The target is a bacterial methylmalonyl-CoA epimerase.

Target sequence: MKVKRIEHVAIAVKSMAKAREIFEHKLGLTFEYEEHLPQYNTKLAMFPVGESYIELLESDRADTETSKWIAENGEGLFHICLEVEDIEAALAELKAKGIKLVDEKPRLGHANSRIAFLDPQSTNNVVIELVELPPGAEGHAAAR

Starting minibinder sequence: SEYDEIKGELEAAEAFIRRFAALFLRDPERYKELAAEFAAASGLSEDDVHFVLMGHINLFRLSPERKEEHRRFLVENRDRVRPLLAKLREIFGN

The structures here are computed rather than measured, so read every effect on binding as a prediction.

## Step 1: Position 28

Binder P28, in helix 2, rests against target R114. What does P28→L do to the starting design?

Prediction: The swap is computed to be favorable, and this design becomes the current lead. L28 only grazes R114, but binder D48 gains a hydrogen bond to target H140, while binder F51 and M54 meet target G139 and P134, respectively. Removing proline's backbone constraint may let the helices settle better.

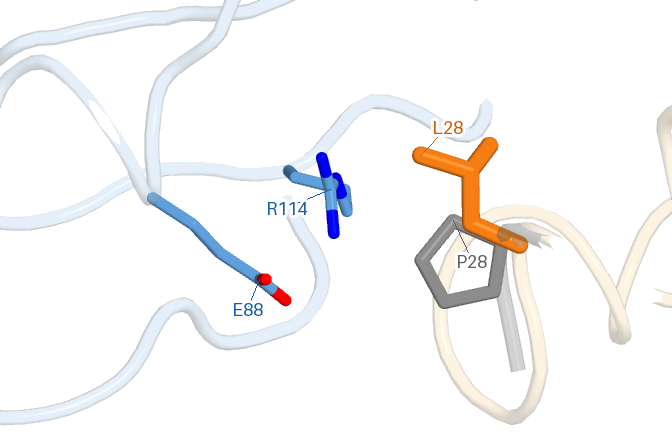
P28→L near target E88 and R114, with the old side chain gray, the new one orange and target residues blue. Each close-up shows one of several predicted models, with close polar atoms joined by dashes; the description keeps to bonds found in a majority of the models.

## Step 2: Positions 25 and 26

In binder helix 1, L25 contacts target P106, R107, L108 and R114, while R26 has no lasting partner. How do L25→A and R26→L fare?

Prediction: The pair is predicted to be advantageous and is carried forward. A25 keeps L108 and R114, and binder N58 gains a hydrogen bond to target N112, although the recent D48 and F51 contacts disappear. Alanine may allow a closer fit, but neither swap is tested alone.

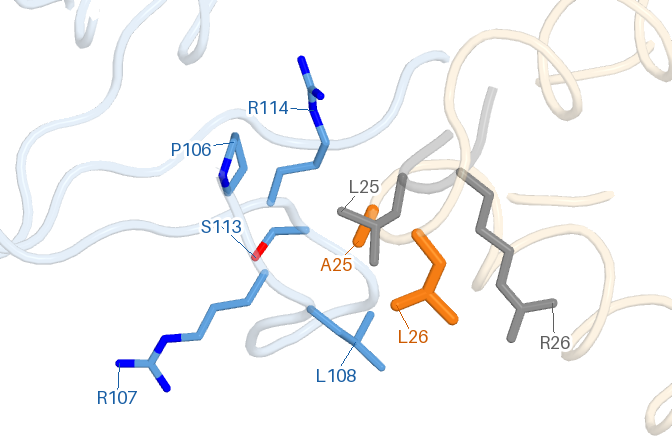
L25→A and R26→L beside target P106, R107, L108, S113 and R114.

## Step 3: Positions 60 and 61

In binder helix 3, F60 lies against target Y33. Its neighbor R61 forms a salt bridge with target E7 near the like-charged R5, hydrogen-bonds to Y33 and touches Y53, A111 and G139. What follows from F60→Y and R61→Q?

Prediction: These swaps are computed to be strongly unfavorable, so the current lead stands. Y60 leaves Y33 and merely brushes target E32. Q61 holds Y33 but loses E7, Y53, A111 and G139. Thinner contact across this patch probably accounts for the cost.

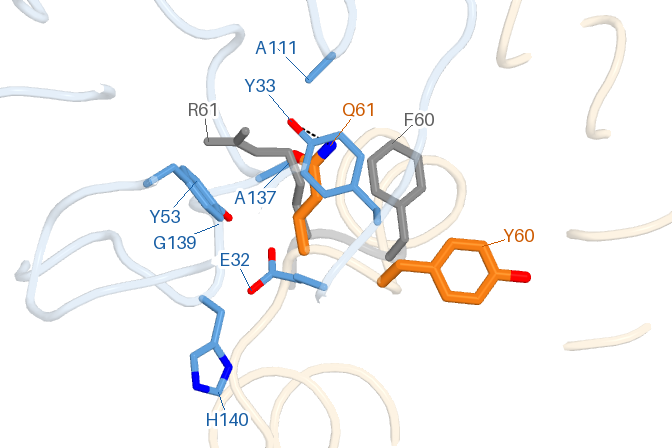
F60→Y and R61→Q among target E32, Y33, Y53, A111 and H140.

## Step 4: Positions 25 and 31

Binder A25 sits against target L108 and R114, and binder Y31, in helix 2, skims target P135. What is the effect of A25→I with Y31→L?

Prediction: The combination is predicted to be severely damaging and is dropped. No reliable bound arrangement emerges. Branched isoleucine may crowd the target strands, or losing the tyrosine may disturb the binder's own packing.

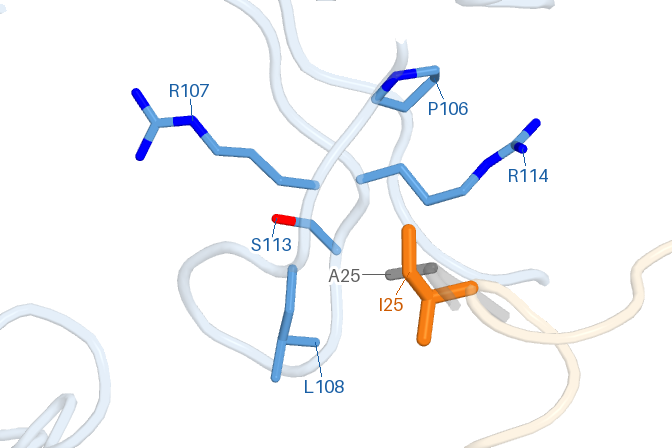
A25→I facing target P106, R107, L108, S113 and R114.

## Step 5: Positions 50 and 58

On binder helix 3, H50 touches target P135, while N58 hydrogen-bonds to target N112 and the A111 backbone. How does the design respond to H50→Q and N58→Y?

Prediction: The result is computed to be highly unfavorable, and neither swap stays. Q50 still touches P135 and Y58 retains the hydrogen bonds, but binder A25 loses target R114, and binder M54 shifts from target P134 to G136. The bulky ring may push the binder out of register.

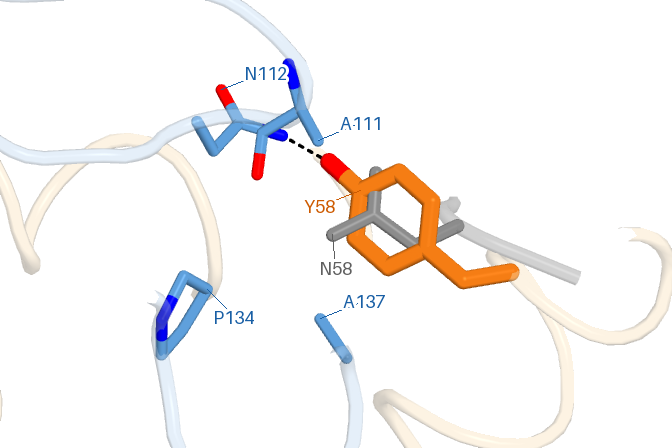
N58→Y with target A111, N112, P134 and A137.

## Step 6: Positions 28 and 61

Binder L28 lightly touches target R114, while binder R61 reaches target E7, Y33 and Y53. What happens with L28→R and R61→L?

Prediction: Together they are predicted to be very damaging, leaving the current lead unchanged. The binder cannot be placed with confidence. Leucine cannot reproduce arginine's polar bonds, and R28 may be repelled by target R114; either could contribute.

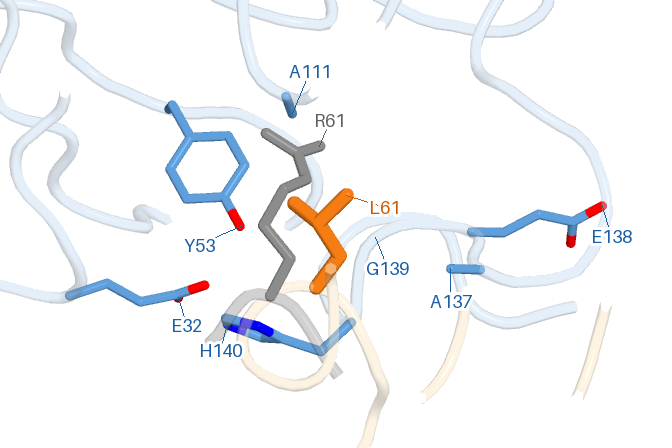
R61→L near target E32, Y53, A111, G139 and H140.

## Step 7: Positions 57 and 66

Binder I57, in helix 3, just reaches target N112, and binder R66, in helix 4, makes no consistent target contact. Do I57→A and R66→E help or hurt?

Prediction: They are computed to be favorable, and both join the current lead. E66 hydrogen-bonds to the backbone of target H140, while A57 remains marginal. Binder Y31, M54 and F60 gain packing against target P135, N112 and E35, respectively. The new bond or the room freed by alanine could explain the gain, which comes even though binder R61 loses its salt bridge to target E7.

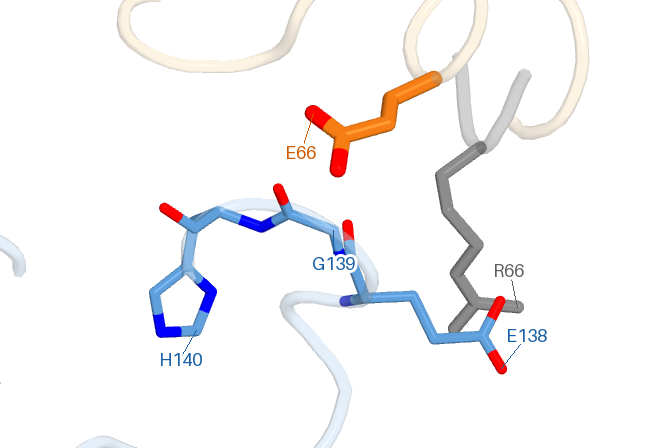
R66→E alongside target E138, G139 and H140.

## Step 8: Position 21

Binder A21, in helix 1, makes only glancing contact with target N112. What does A21→Y bring?

Prediction: This single swap is predicted to be severely damaging, so alanine stays. The modeled complex has no dependable arrangement. There is probably too little room for an aromatic ring: light contact need not mean empty space.

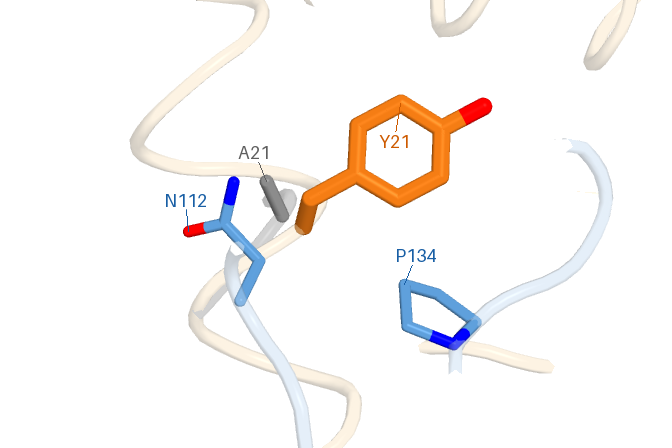
A21→Y next to target N112 and P134.

## Step 9: Positions 22 and 50

Binder A22, in helix 1, grazes target N112, and binder H50 leans on target P135. How do A22→K and H50→N compare with the current lead?

Prediction: Both are kept, because the pair is predicted to be advantageous. K22 and N50 touch the same partners as before, so local contacts do not explain the gain. Farther away, binder R61 recovers target E7 and Y53, which may outweigh its renewed closeness to target R5 and binder F60's loss of target E35.

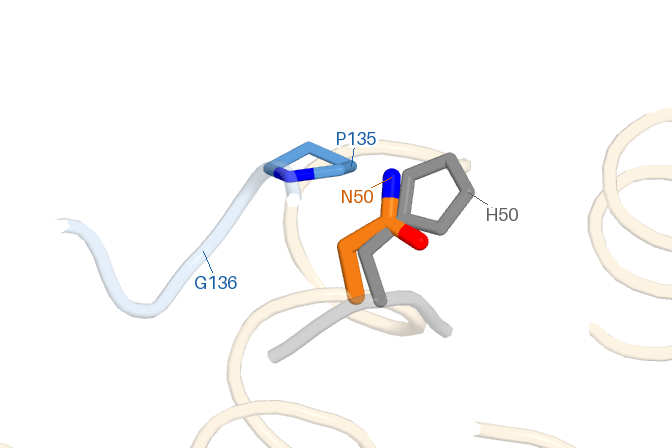
H50→N beside target P135 and G136.

## Step 10: Positions 24 and 61

Binder F24, in helix 1, nestles against target R114 and the stretch from E132 to P135. Binder R61 engages target E7, Y33 and Y53. What comes of F24→P with R61→N?

Prediction: The variant is computed to be strongly unfavorable and is set aside. Its position on the target is uncertain. Proline removes the aromatic surface and may distort the helix, while asparagine is probably too short to reach all of arginine's partners.

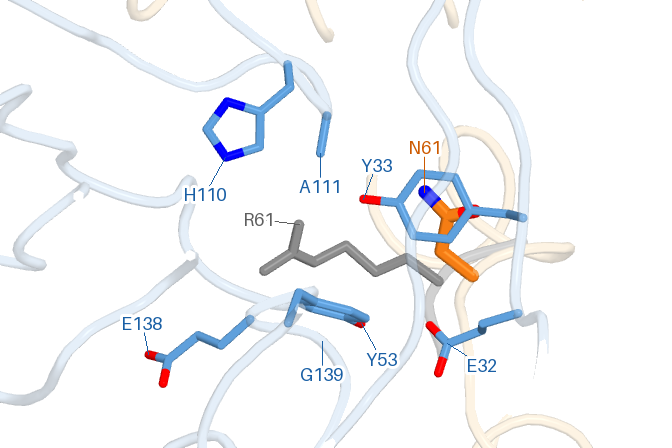
R61→N, laid onto the earlier design's pose, near target E32, Y33, Y53 and A111.

## Step 11: Position 35

Binder A35, in helix 2, has no regular partner on the target. What does A35→V do?

Prediction: The swap is predicted to be tolerated, with essentially no change, and the current lead keeps alanine. V35 also stays clear of the target, which likely explains the indifference, although binder A21 now rests against target N112.

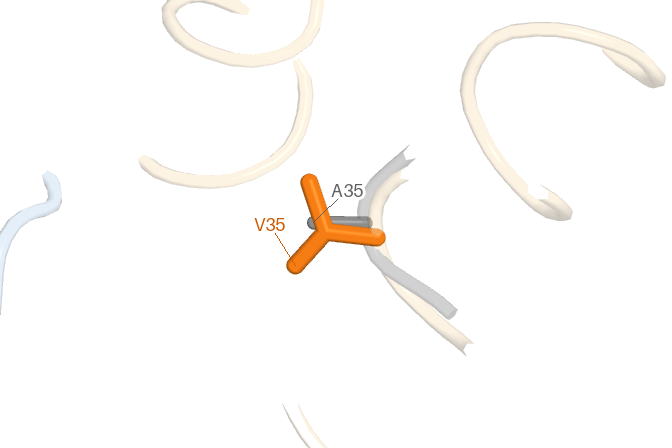
A35→V, with no target residue close enough to be drawn.

## Step 12: Positions 25 and 31

Binder A25 still meets target L108 and R114, and binder Y31 has faint contact with target P135. What about A25→Y with Y31→L?

Prediction: This pairing is computed to be highly unfavorable and is discarded. As in step 4, no convincing complex forms. Crowding at position 25 would fit both results, but both variants also carry Y31→L, so the cause remains open.

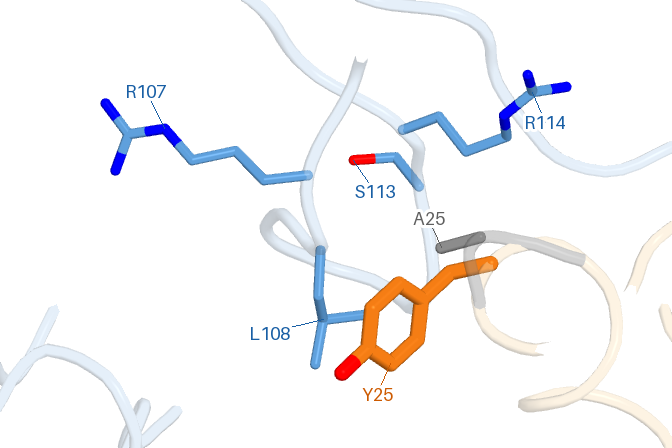
A25→Y facing target R107, L108, S113 and R114.

## Step 13: Positions 24 and 28

Binder F24 covers target R114 and E132 through P135, while binder L28 skims R114. How do F24→W and the reversion L28→P turn out?

Prediction: They are predicted to be damaging, and neither is adopted. W24 adds target S113 and a backbone hydrogen bond to R114, and P28 again rests on R114. However, binder R61 loses target Y53 and its hydrogen bond to target Y33. Local gains may come at the expense of the distant patch, and restoring proline undoes the swap favored in step 1.

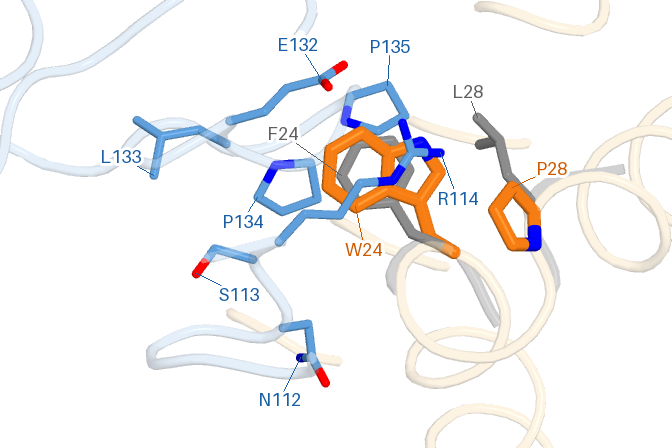
F24→W and L28→P with target S113, R114 and E132 through P135.

## Step 14: Positions 50 and 60

Binder N50 contacts target P135, and binder F60 contacts target Y33. Where do N50→Q and F60→H leave the design?

Prediction: The change is computed to be unfavorable, so the current lead holds. Both new residues keep those partners, but binder M54 loses target N112, and binder L62, in a loop, loses target A137. The longer glutamine may shift helix 3, or the more polar histidine may suit Y33 less well.

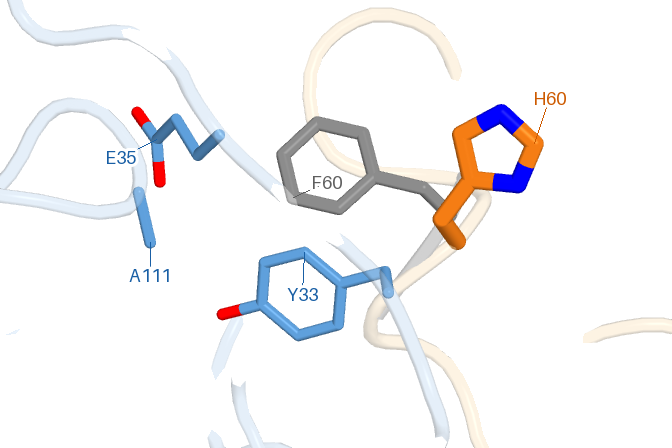
F60→H near target Y33, E35 and A111.

## Step 15: Positions 24 and 54

Binder F24 and M54 share target P134, with F24 also spanning R114, E132, L133 and P135, and M54 reaching N112. What results from F24→H and M54→T?

Prediction: The swaps are predicted to be very damaging and are left behind. H24 hydrogen-bonds to E132 but loses L133, and T54 gives up N112. A new polar bond apparently cannot replace the broad nonpolar packing of phenylalanine and methionine.

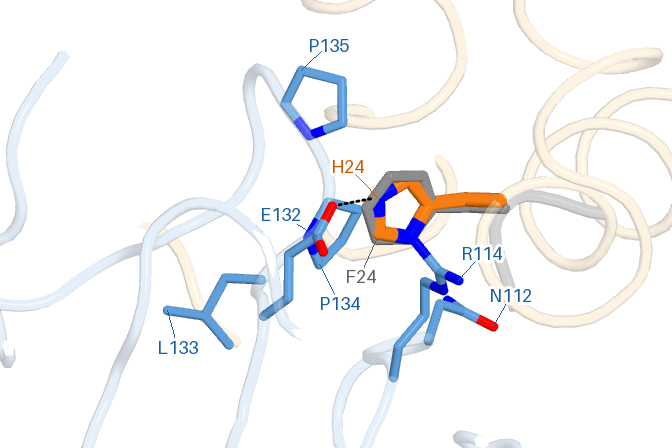
F24→H among target N112, R114 and E132 through P135.

## Step 16: Positions 21 and 24

Binder A21 brushes target N112, one helical turn from F24, which lies on target R114 and E132 through P135. How does A21→V with F24→W perform?

Prediction: It is computed to be unfavorable and does not replace the current lead. V21 still scarcely reaches N112, and W24 loses L133. Both tryptophan variants fall short, suggesting that the larger ring fits less well, though each includes a second swap.

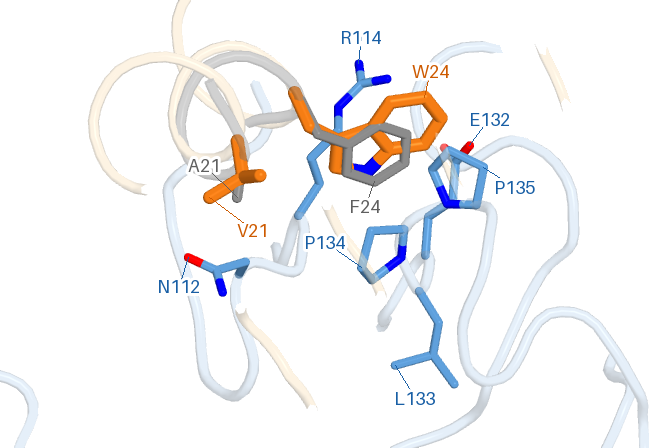
A21→V and F24→W beside target N112, R114 and E132 through P135.

## Step 17: Positions 28 and 50

Binder L28 grazes target R114, and binder N50 sits on target P135. What is the outcome of L28→A and N50→L?

Prediction: This pair is predicted to be severely damaging and is not retained. Both positions keep their contacts, yet binder F24, M54 and L62 lose target P135, N112 and A137, respectively. L50 may displace the target loop, or A28 may support the binder's helices less well.

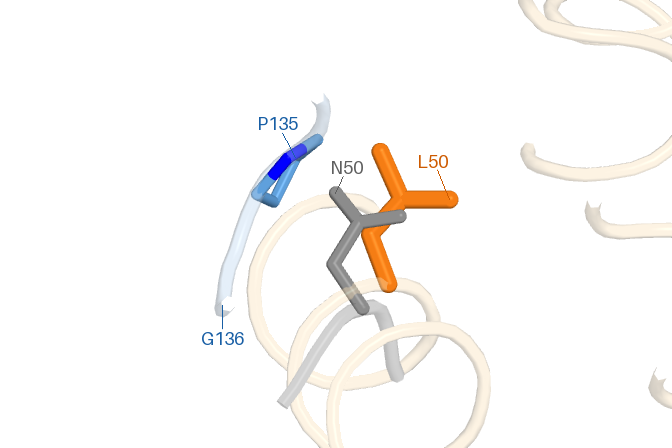
N50→L next to target P135 and G136.

## What this target favors

The best design carries P28→L, L25→A, R26→L, I57→A, R66→E, A22→K and H50→N. It is computed to be far more favorable than the start, with a confidently modeled interface.

Final sequence: SEYDEIKGELEAAEAFIRRFAKLFALDLERYKELAAEFAAASGLSEDDVNFVLMGHANLFRLSPEEKEEHRRFLVENRDRVRPLLAKLREIFGN

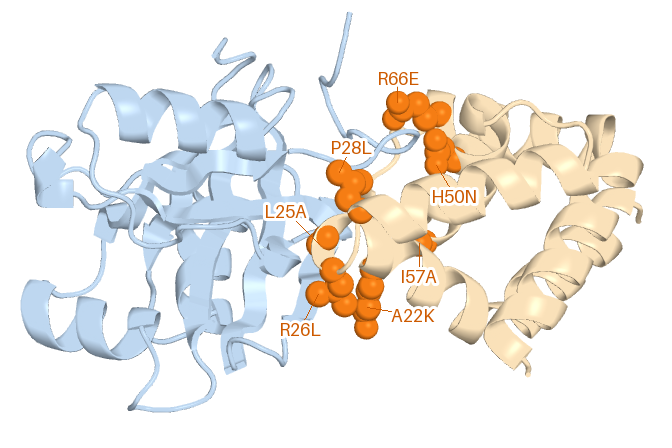
The whole final complex, with the target pale blue, the binder pale orange and side chains that differ from the start as orange spheres.

On helix 1, the predictions favor a medium-sized nonpolar ring, F24, against target R114 and E132 through P135, flanked by small residues at 21 and 25. On helix 3, they favor a short amide at 50 beside target P135, a flexible methionine at 54 across target N112 and P134, and a compact asparagine at 58 bonding to target A111 and N112. Binder F60 offers an aromatic face to target Y33, the long, positively charged R61 reaches target E7, Y33 and Y53, and binder L62 adds nonpolar contact with target A137.

The predictions argue against tyrosine at binder position 21 and prefer leucine to proline at 28. With less certainty, because these swaps come in pairs, they also discourage bulk at 25 or 58, shortening R61, and replacing F24, M54 or F60 with more polar residues. Overall, they favor side chains that let helices 1 and 3 sit against the target together.